The starting design was a nanobody modelled against an SH3b domain-containing protein from Flavonifractor.

Target sequence: MENHAAGVVTNCLRAALYQEPRANSKVLTVITALTRVSVNIDESTDAFYKVSTSNGTQGYCMKKFIAVRR

Starting nanobody: QVQLQESGGGLVQAGGSLRLSCAASGNISSLDTVGWYRQAPGKERELVASIFRDGYIYYADSVKGRFTISRDNAKNTVYLQMNSLKPEDTAVYYCAAIPRYRPGIDIGRGGDYDYWGQGTQVTVSS

Predicted starting complex, target first:
């Protein structure tokens, strides 16, 4: 069962997308507030959502910077 | 209105260094984000490094530890210091800018940049 939700960047000017669910891992890109992402709930961890951007980058973003809507 | 002009490209042997400059016609300190992209023949354009107005810096993993981006507001210029150059660094390097912060930006998406320079060729020989 695939569990995806719409999300949006919030509570910050910008957020990093990390390759792994750790703040010290490789930063794949940086996105600004109100950027829309698709959230893969099943691949997310305690502190990080697994997200995809509209240009196809997949990475982990801190949950505190993503507002999720189902 | 901002115009960007790159300089400092050229031919260098592997292991060498080059310093690229991006001179802006407007106040460079007022630009939200200035980035360096590169494009090798037959490849997609890729983001190399970015510097934000507040001083936050992003580097692509392939250049981290070798390249340094900096901004000199007095000279209205952004620099890319490229050390330990490799043949894989051969490309046309472009300076690009986002003049104002706006929501919904991805710095890796070239379509989000409003201003582009004409590019400067960097060639690294073995």
């Amino acid at each position: 069962m695939e569990n995806h939700a719409a999300g949006v960047v919030t509570n910050c000017l910008r957020a990093a997308l990390y390759q792994e669910p750790r703040a010290n891992s490789k930063v794949l890109t940086v996105i600004t507030a109100l950027t829309r992402v698709s959230v893969n709930i099943d691949e997310s961890t305690d502190a990080f959502y697994k997200v995809s951007t509209s240009n196809g980058t997949q990475g982990y973003c801190m949950k505190k910077f993503i507002a999720v809507r189902r | 209105q901002v115009q960007l002009q790159e300089s400092g490209g050229g031919l260098v042997q592997a292991g060498g260094s080059l310093r690229l400059s991006c001179a802006a016609s407007g106040n460079i300190s007022s630009l939200d984000t200035v980035g360096w992209y590169r494009q090798a023949p037959g490849k997609e354009r890729e983001l190399v490094a970015s510097i934000f107005r507040d001083g936050y810096i992003y580097y692509a993993d392939s250049v981290k530890g070798r390249f340094t981006i900096s901004r000199d507001n007095a000279k209205n210029t952004v620099y890319l210091q490229m050390n330990s150059l490799k043949p894989e660094d051969t490309a046309v390097y472009y300076c690009a800018a986002i003049p104002r912060y706006r929501p919904g930006i991805d710095i890796g998406r070239g379509g989000d940049y409003d201003y582009w320079g004409q590019g400067t060729q960097v060639t690294v020989s073995s």

Numbering is sequential along each chain, and residues belong to the nanobody unless marked as the target's. CDR3 lay along the target strand running from T29 to T35, held largely by backbone hydrogen bonds from residues 101 to 108. CDR2 gathered around target R14, V27 and V30, while framework D61 touched target K26. All structures and binding effects described here are predictions, not experimental observations.

## Mutant 1: positions 58 and 104

Together, Y to S at position 58 (CDR2) and G to V at position 104 (CDR3) ranked far below the starting design. Y58 had contacted target V27 and L28, and G104 had hydrogen-bonded to target T32 and A33. No reliable pose emerged, and either the lost ring or the added bulk could have been responsible.

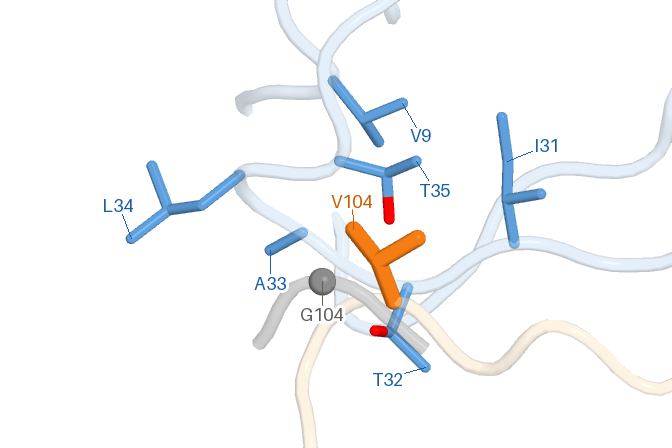
G to V at position 104, overlaid on the earlier pose near target T32 and A33, with the old side chain gray, the new orange and the target blue. Dashes in these pictures mark polar contacts in a single prediction; the text goes by what most predictions agree on, which may be fewer bonds.

## Mutant 2: positions 54 and 101

Combining D to N at position 54 (CDR2) with Y to K at position 101 (CDR3) was predicted to diminish binding greatly. This removed both the charge that paired with target R14 and a ring contacting target L13, T32 and A33. The mutant could not be placed confidently, and the two effects were inseparable.

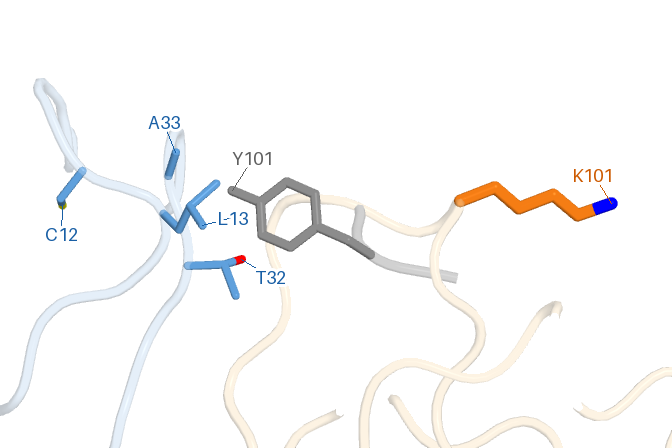
Y to K at position 101, overlaid on the earlier pose near target L13, T32 and A33.

## Mutant 3: positions 52 and 104

F to L at position 52 (CDR2), with G to L at position 104, also ranked far lower. The pose became uncertain. Leucine may have replaced the flat ring against target R14 poorly, or crowded the backbone contact at 104.

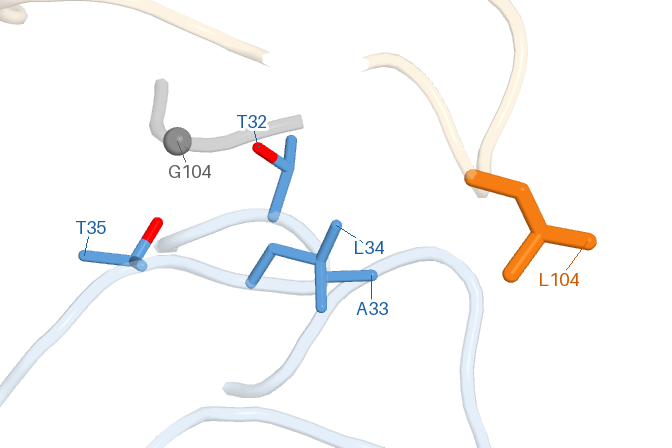
G to L at position 104, overlaid on the earlier pose near target T32 to T35.

## Mutant 4: position 58

Y to F at position 58 was predicted to boost binding, and this mutant became the current lead. The hydrogen bond to the backbone of target L28 disappeared, but the ring rested against both target V27 and L28. This patch apparently favored nonpolar contact over the hydroxyl.

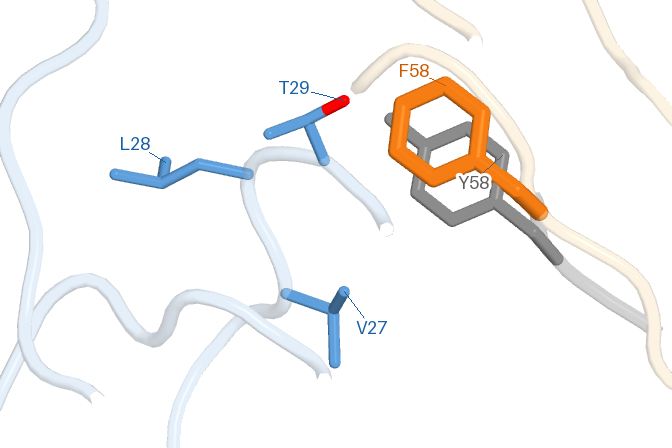
Y to F at position 58, beside target V27 and L28.

## Mutant 5: position 105

I to R at position 105 (CDR3) left the ranking about level and was not kept. Side-chain packing on target T32 was lost, but backbone bonds to target T32 and T35 persisted. Gains elsewhere, including a salt bridge from D32 to target R14, may have compensated.

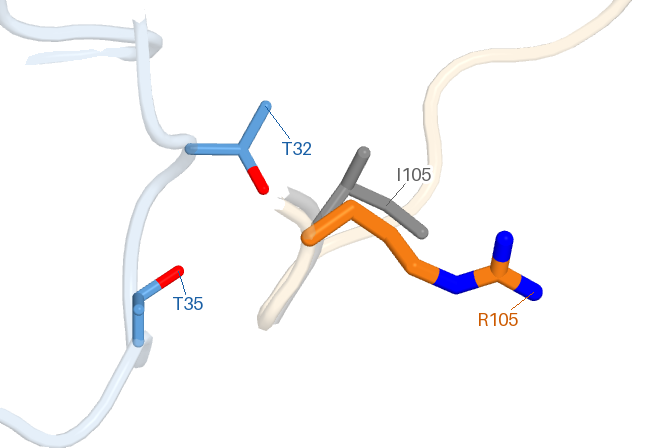
I to R at position 105, beside target T32 and T35.

## Mutant 6: position 58

With F to K at position 58, the design ranked far below the current lead. No dependable pose remained. A flexible, charged chain was presumably a poor substitute for a ring against hydrophobic target V27 and L28.

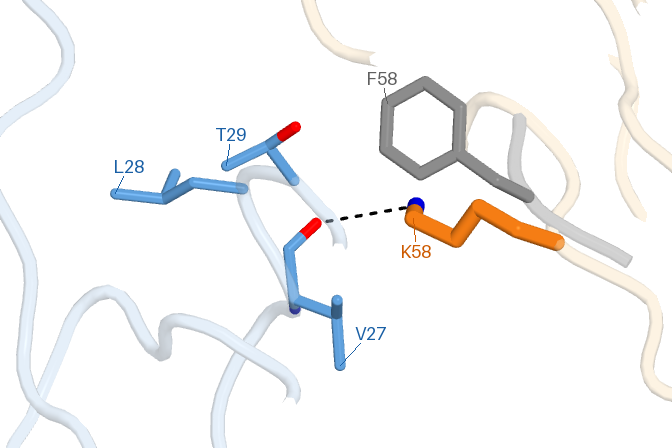
F to K at position 58, near target V27 and L28.

## Mutant 7: position 106

D to T at position 106 (CDR3) was predicted to diminish binding sharply. Aspartate had hydrogen-bonded to target T29 and lain against target I31, whereas the mutant had no trustworthy pose. Threonine, though polar, may have lacked the required reach or charge.

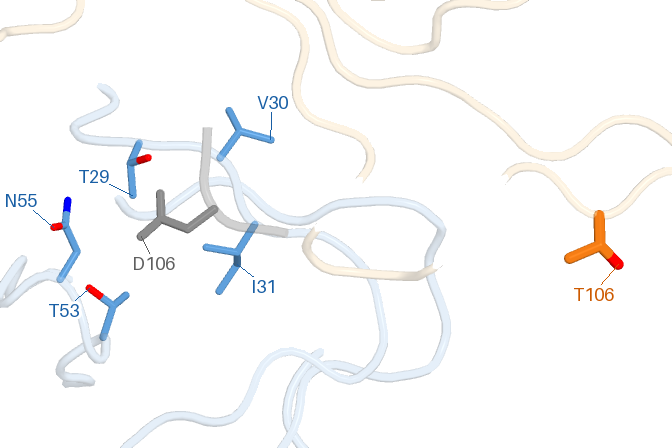
D to T at position 106, overlaid on the earlier pose near target T29 and I31.

## Mutant 8: position 109

R to N at position 109 (CDR3) ranked higher and was carried forward. Asparagine kept arginine's contact with target N55 but not its hydrogen bond to target S54. Bonds from Y101 and R102 also vanished, so the contacts did not explain the gain.

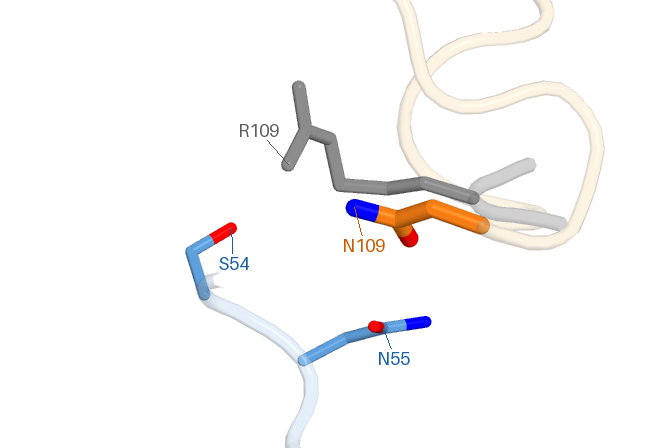
R to N at position 109, near target S54 and N55.

## Mutant 9: position 105

Predicted binding was diminished by I to L at position 105. Leucine preserved the contacts with target T32 and T35, and Y101 and R102 regained their bonds, leaving the decline unexplained.

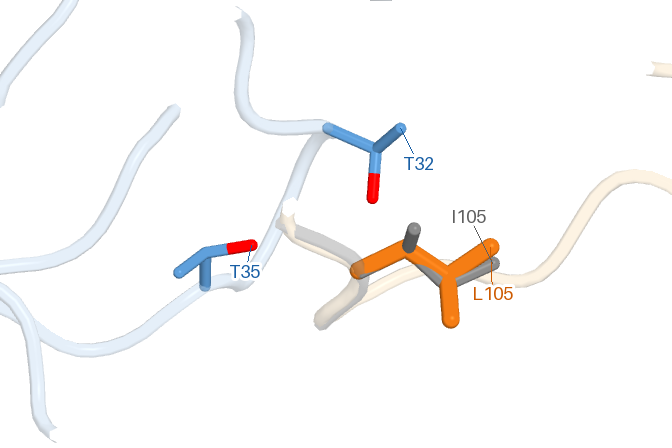
I to L at position 105, beside target T32 and T35.

## Mutant 10: position 56

Y to E at position 56 (CDR2) ranked lower. Tyrosine had covered target R14 and V30; glutamate formed a salt bridge with the arginine but left the valine. Hydrophobic coverage seemed to matter more than another charge pair.

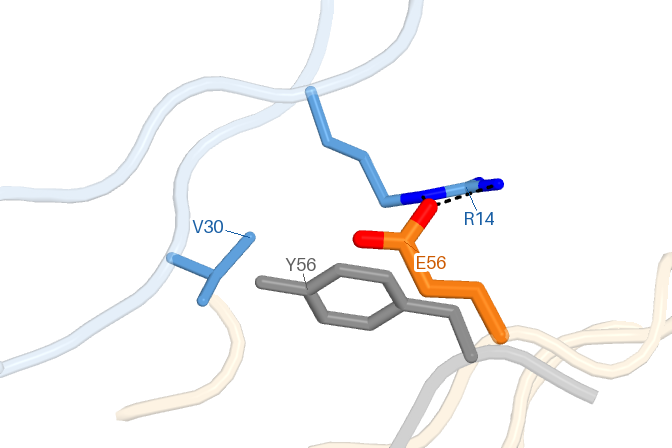
Y to E at position 56, near target R14 and V30.

## Mutant 11: position 110

G to P at position 110 (CDR3) was predicted to boost binding and gave the next lead. Glycine had made no stable target contact, and proline only grazed target N55, while F52 gained contact with target T32. Proline restricts the backbone and may have steadied the loop.

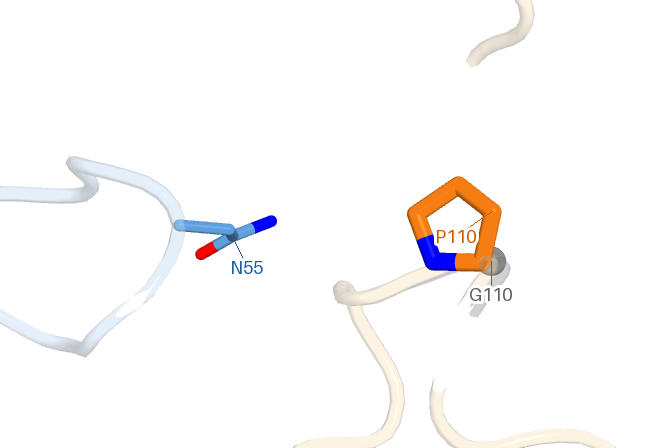
G to P at position 110, near target N55.

## Mutant 12: position 108

The mutation G to N at position 108 (CDR3) ranked far lower. Glycine's backbone had bonded to target T29 and N55. Asparagine made side-chain bonds to target L28 and T29, but the backbone bond to T29 was lost, as were Y56's contacts with target R14 and V30. Accommodating a side chain here probably disturbed the fit.

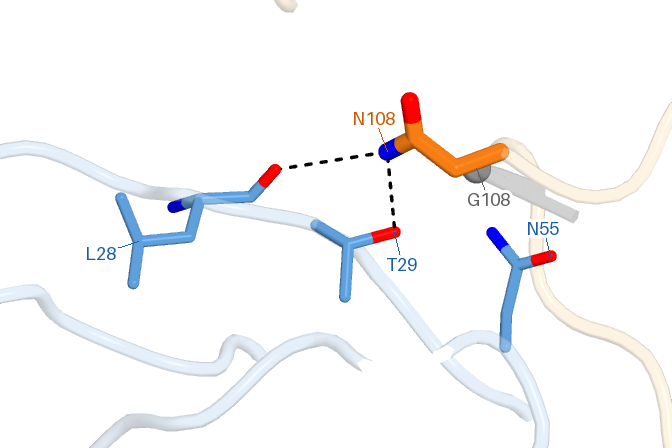
G to N at position 108, beside target L28, T29 and N55.

## Mutant 13: positions 99 and 108

Pairing P to V at position 99 (CDR3) with G to N at position 108 was predicted to diminish binding severely. Neither residue at 99 engaged the target steadily, and N108 bonded as before. Valine thus failed to rescue a mutation already unfavorable alone.

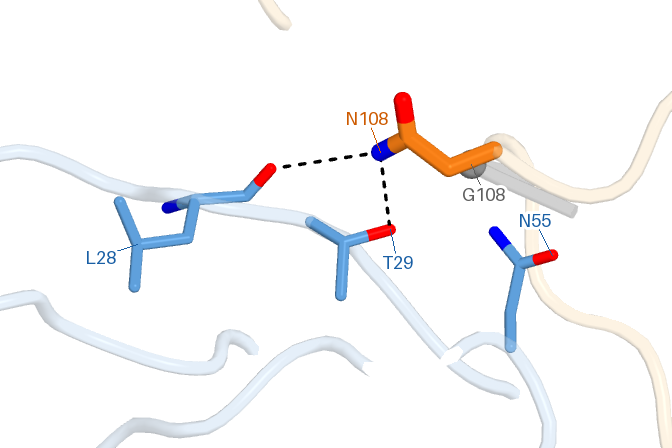
G to N at position 108 in the double mutant, beside target L28, T29 and N55.

## Mutant 14: position 57

I to T at position 57 (CDR2) made no appreciable difference to the ranking, and the current lead stood. Consistent with this, neither side chain made lasting contact with the target.

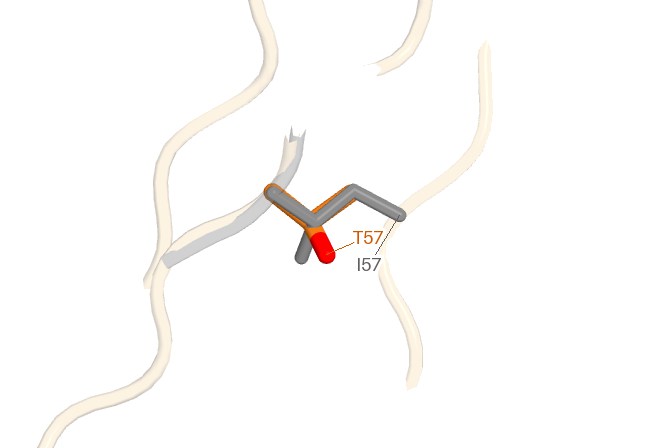
I to T at position 57, with no target residue close enough to draw.

## Mutant 15: position 112

After D to N at position 112 (CDR3), the design ranked far lower. Neither residue held a target contact, yet F52 left target T32 and G108 lost its bond to target N55, while Y101 gained contacts. The charge may have supported the loop's shape indirectly.

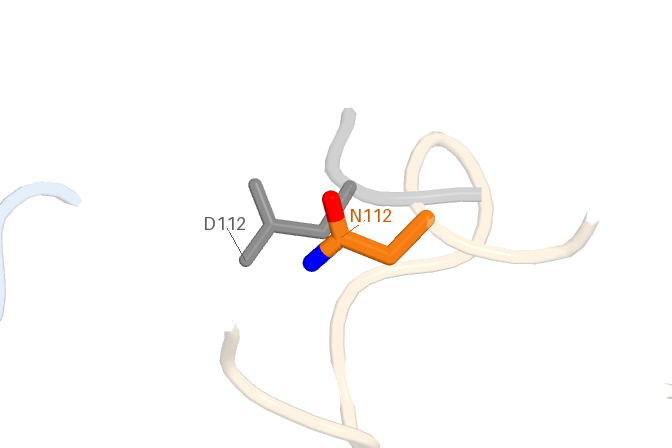
D to N at position 112, with no target residue close enough to draw.

## Mutant 16: position 108

G to Y at position 108 was predicted to diminish binding greatly. Tyrosine retained the backbone bond to target T29 and packed there, but lost the bond to target N55. As with asparagine, F52 left target T32, suggesting that the loop needed glycine's small size or flexibility.

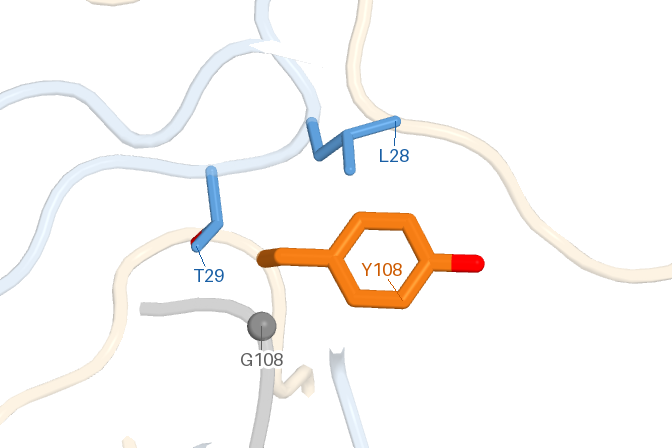
G to Y at position 108, beside target L28 and T29.

## Mutant 17: positions 56 and 103

Y to F at position 56, together with P to Q at position 103 (CDR3), ranked higher, and both entered the current lead. F56 still covered target R14 and V30, and Q103 still touched target L34. A few neighboring contacts were lost, so the gain had no evident explanation and could not be assigned to either mutation.

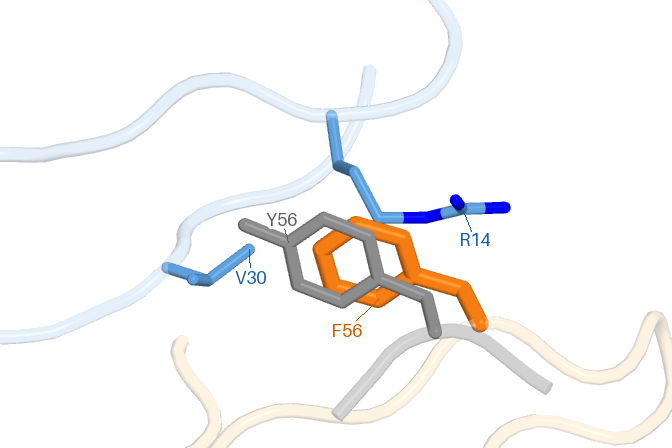
Y to F at position 56, beside target R14 and V30.

## Mutant 18: position 105

I to V at position 105 left predicted binding essentially unchanged, and isoleucine was retained. The smaller side chain still met target T32, and the backbone bonds to target T32 and T35 survived.

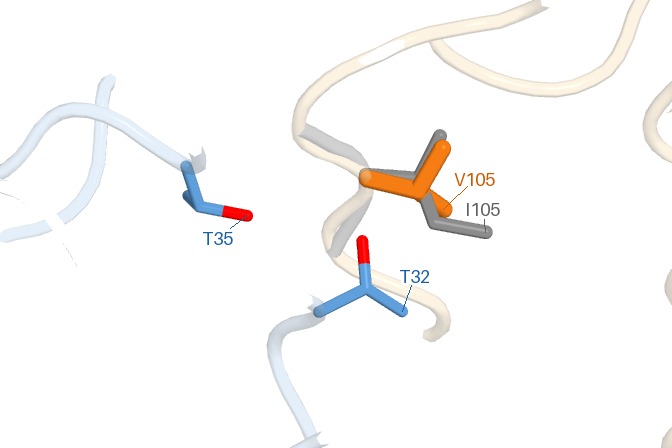
I to V at position 105, beside target T32 and T35.

## Mutant 19: positions 104 and 106

G to A at position 104 with D to L at position 106 ranked far lower. No convincing pose was found. Alanine added bulk where the backbone bonded to target A33, and leucine could not reproduce aspartate's hydrogen bond to target T29; either might have sufficed.

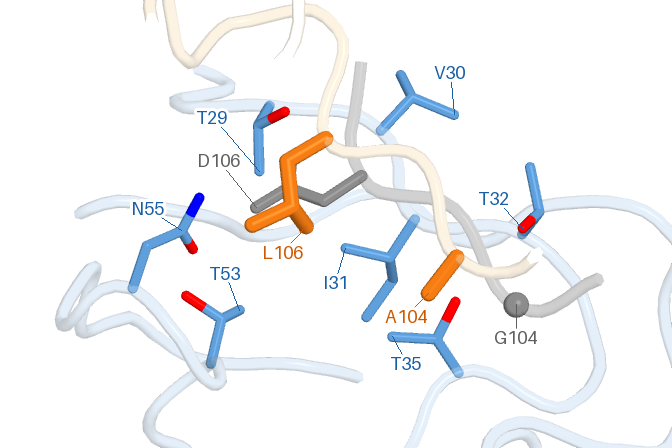
G to A at position 104 and D to L at position 106, near target T29, I31 and T32.

## The resulting design

Mutant 17 was the best overall, ranking far above the start with a confidently predicted interface. It carried F56, F58, Q103, N109 and P110.

Final sequence: QVQLQESGGGLVQAGGSLRLSCAASGNISSLDTVGWYRQAPGKERELVASIFRDGFIFYADSVKGRFTISRDNAKNTVYLQMNSLKPEDTAVYYCAAIPRYRQGIDIGNPGDYDYWGQGTQVTVSS

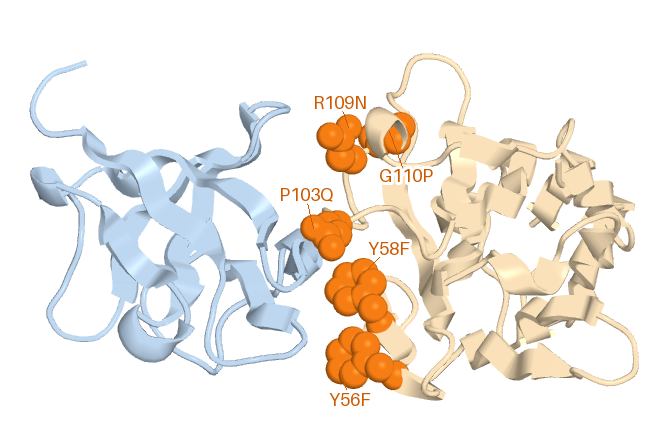
The final complex, with the target pale blue, the nanobody pale orange and the mutated side chains as orange spheres.

The predictions favored a CDR3 whose residues 104 to 108 followed the target strand, with I105 and I107 pairing backbone to backbone with target T32 and V30. They favored aspartate at 106 against target T29, glycine at 108, asparagine at 109, proline at 110 and aspartate at 112. Position 105 accepted isoleucine, valine or arginine better than leucine. Glycine appeared safest at 104, although it was never mutated alone.

In CDR2, the models favored aromatic rings at 56 and 58 over target R14, V27 and V30. F52 and the salt bridge from D54 also held target R14, though neither was tested separately. The changes to avoid, on these predictions, were charged replacements for the rings at 56 and 58, side chains at 108, and removal of aspartate at 106 or 112.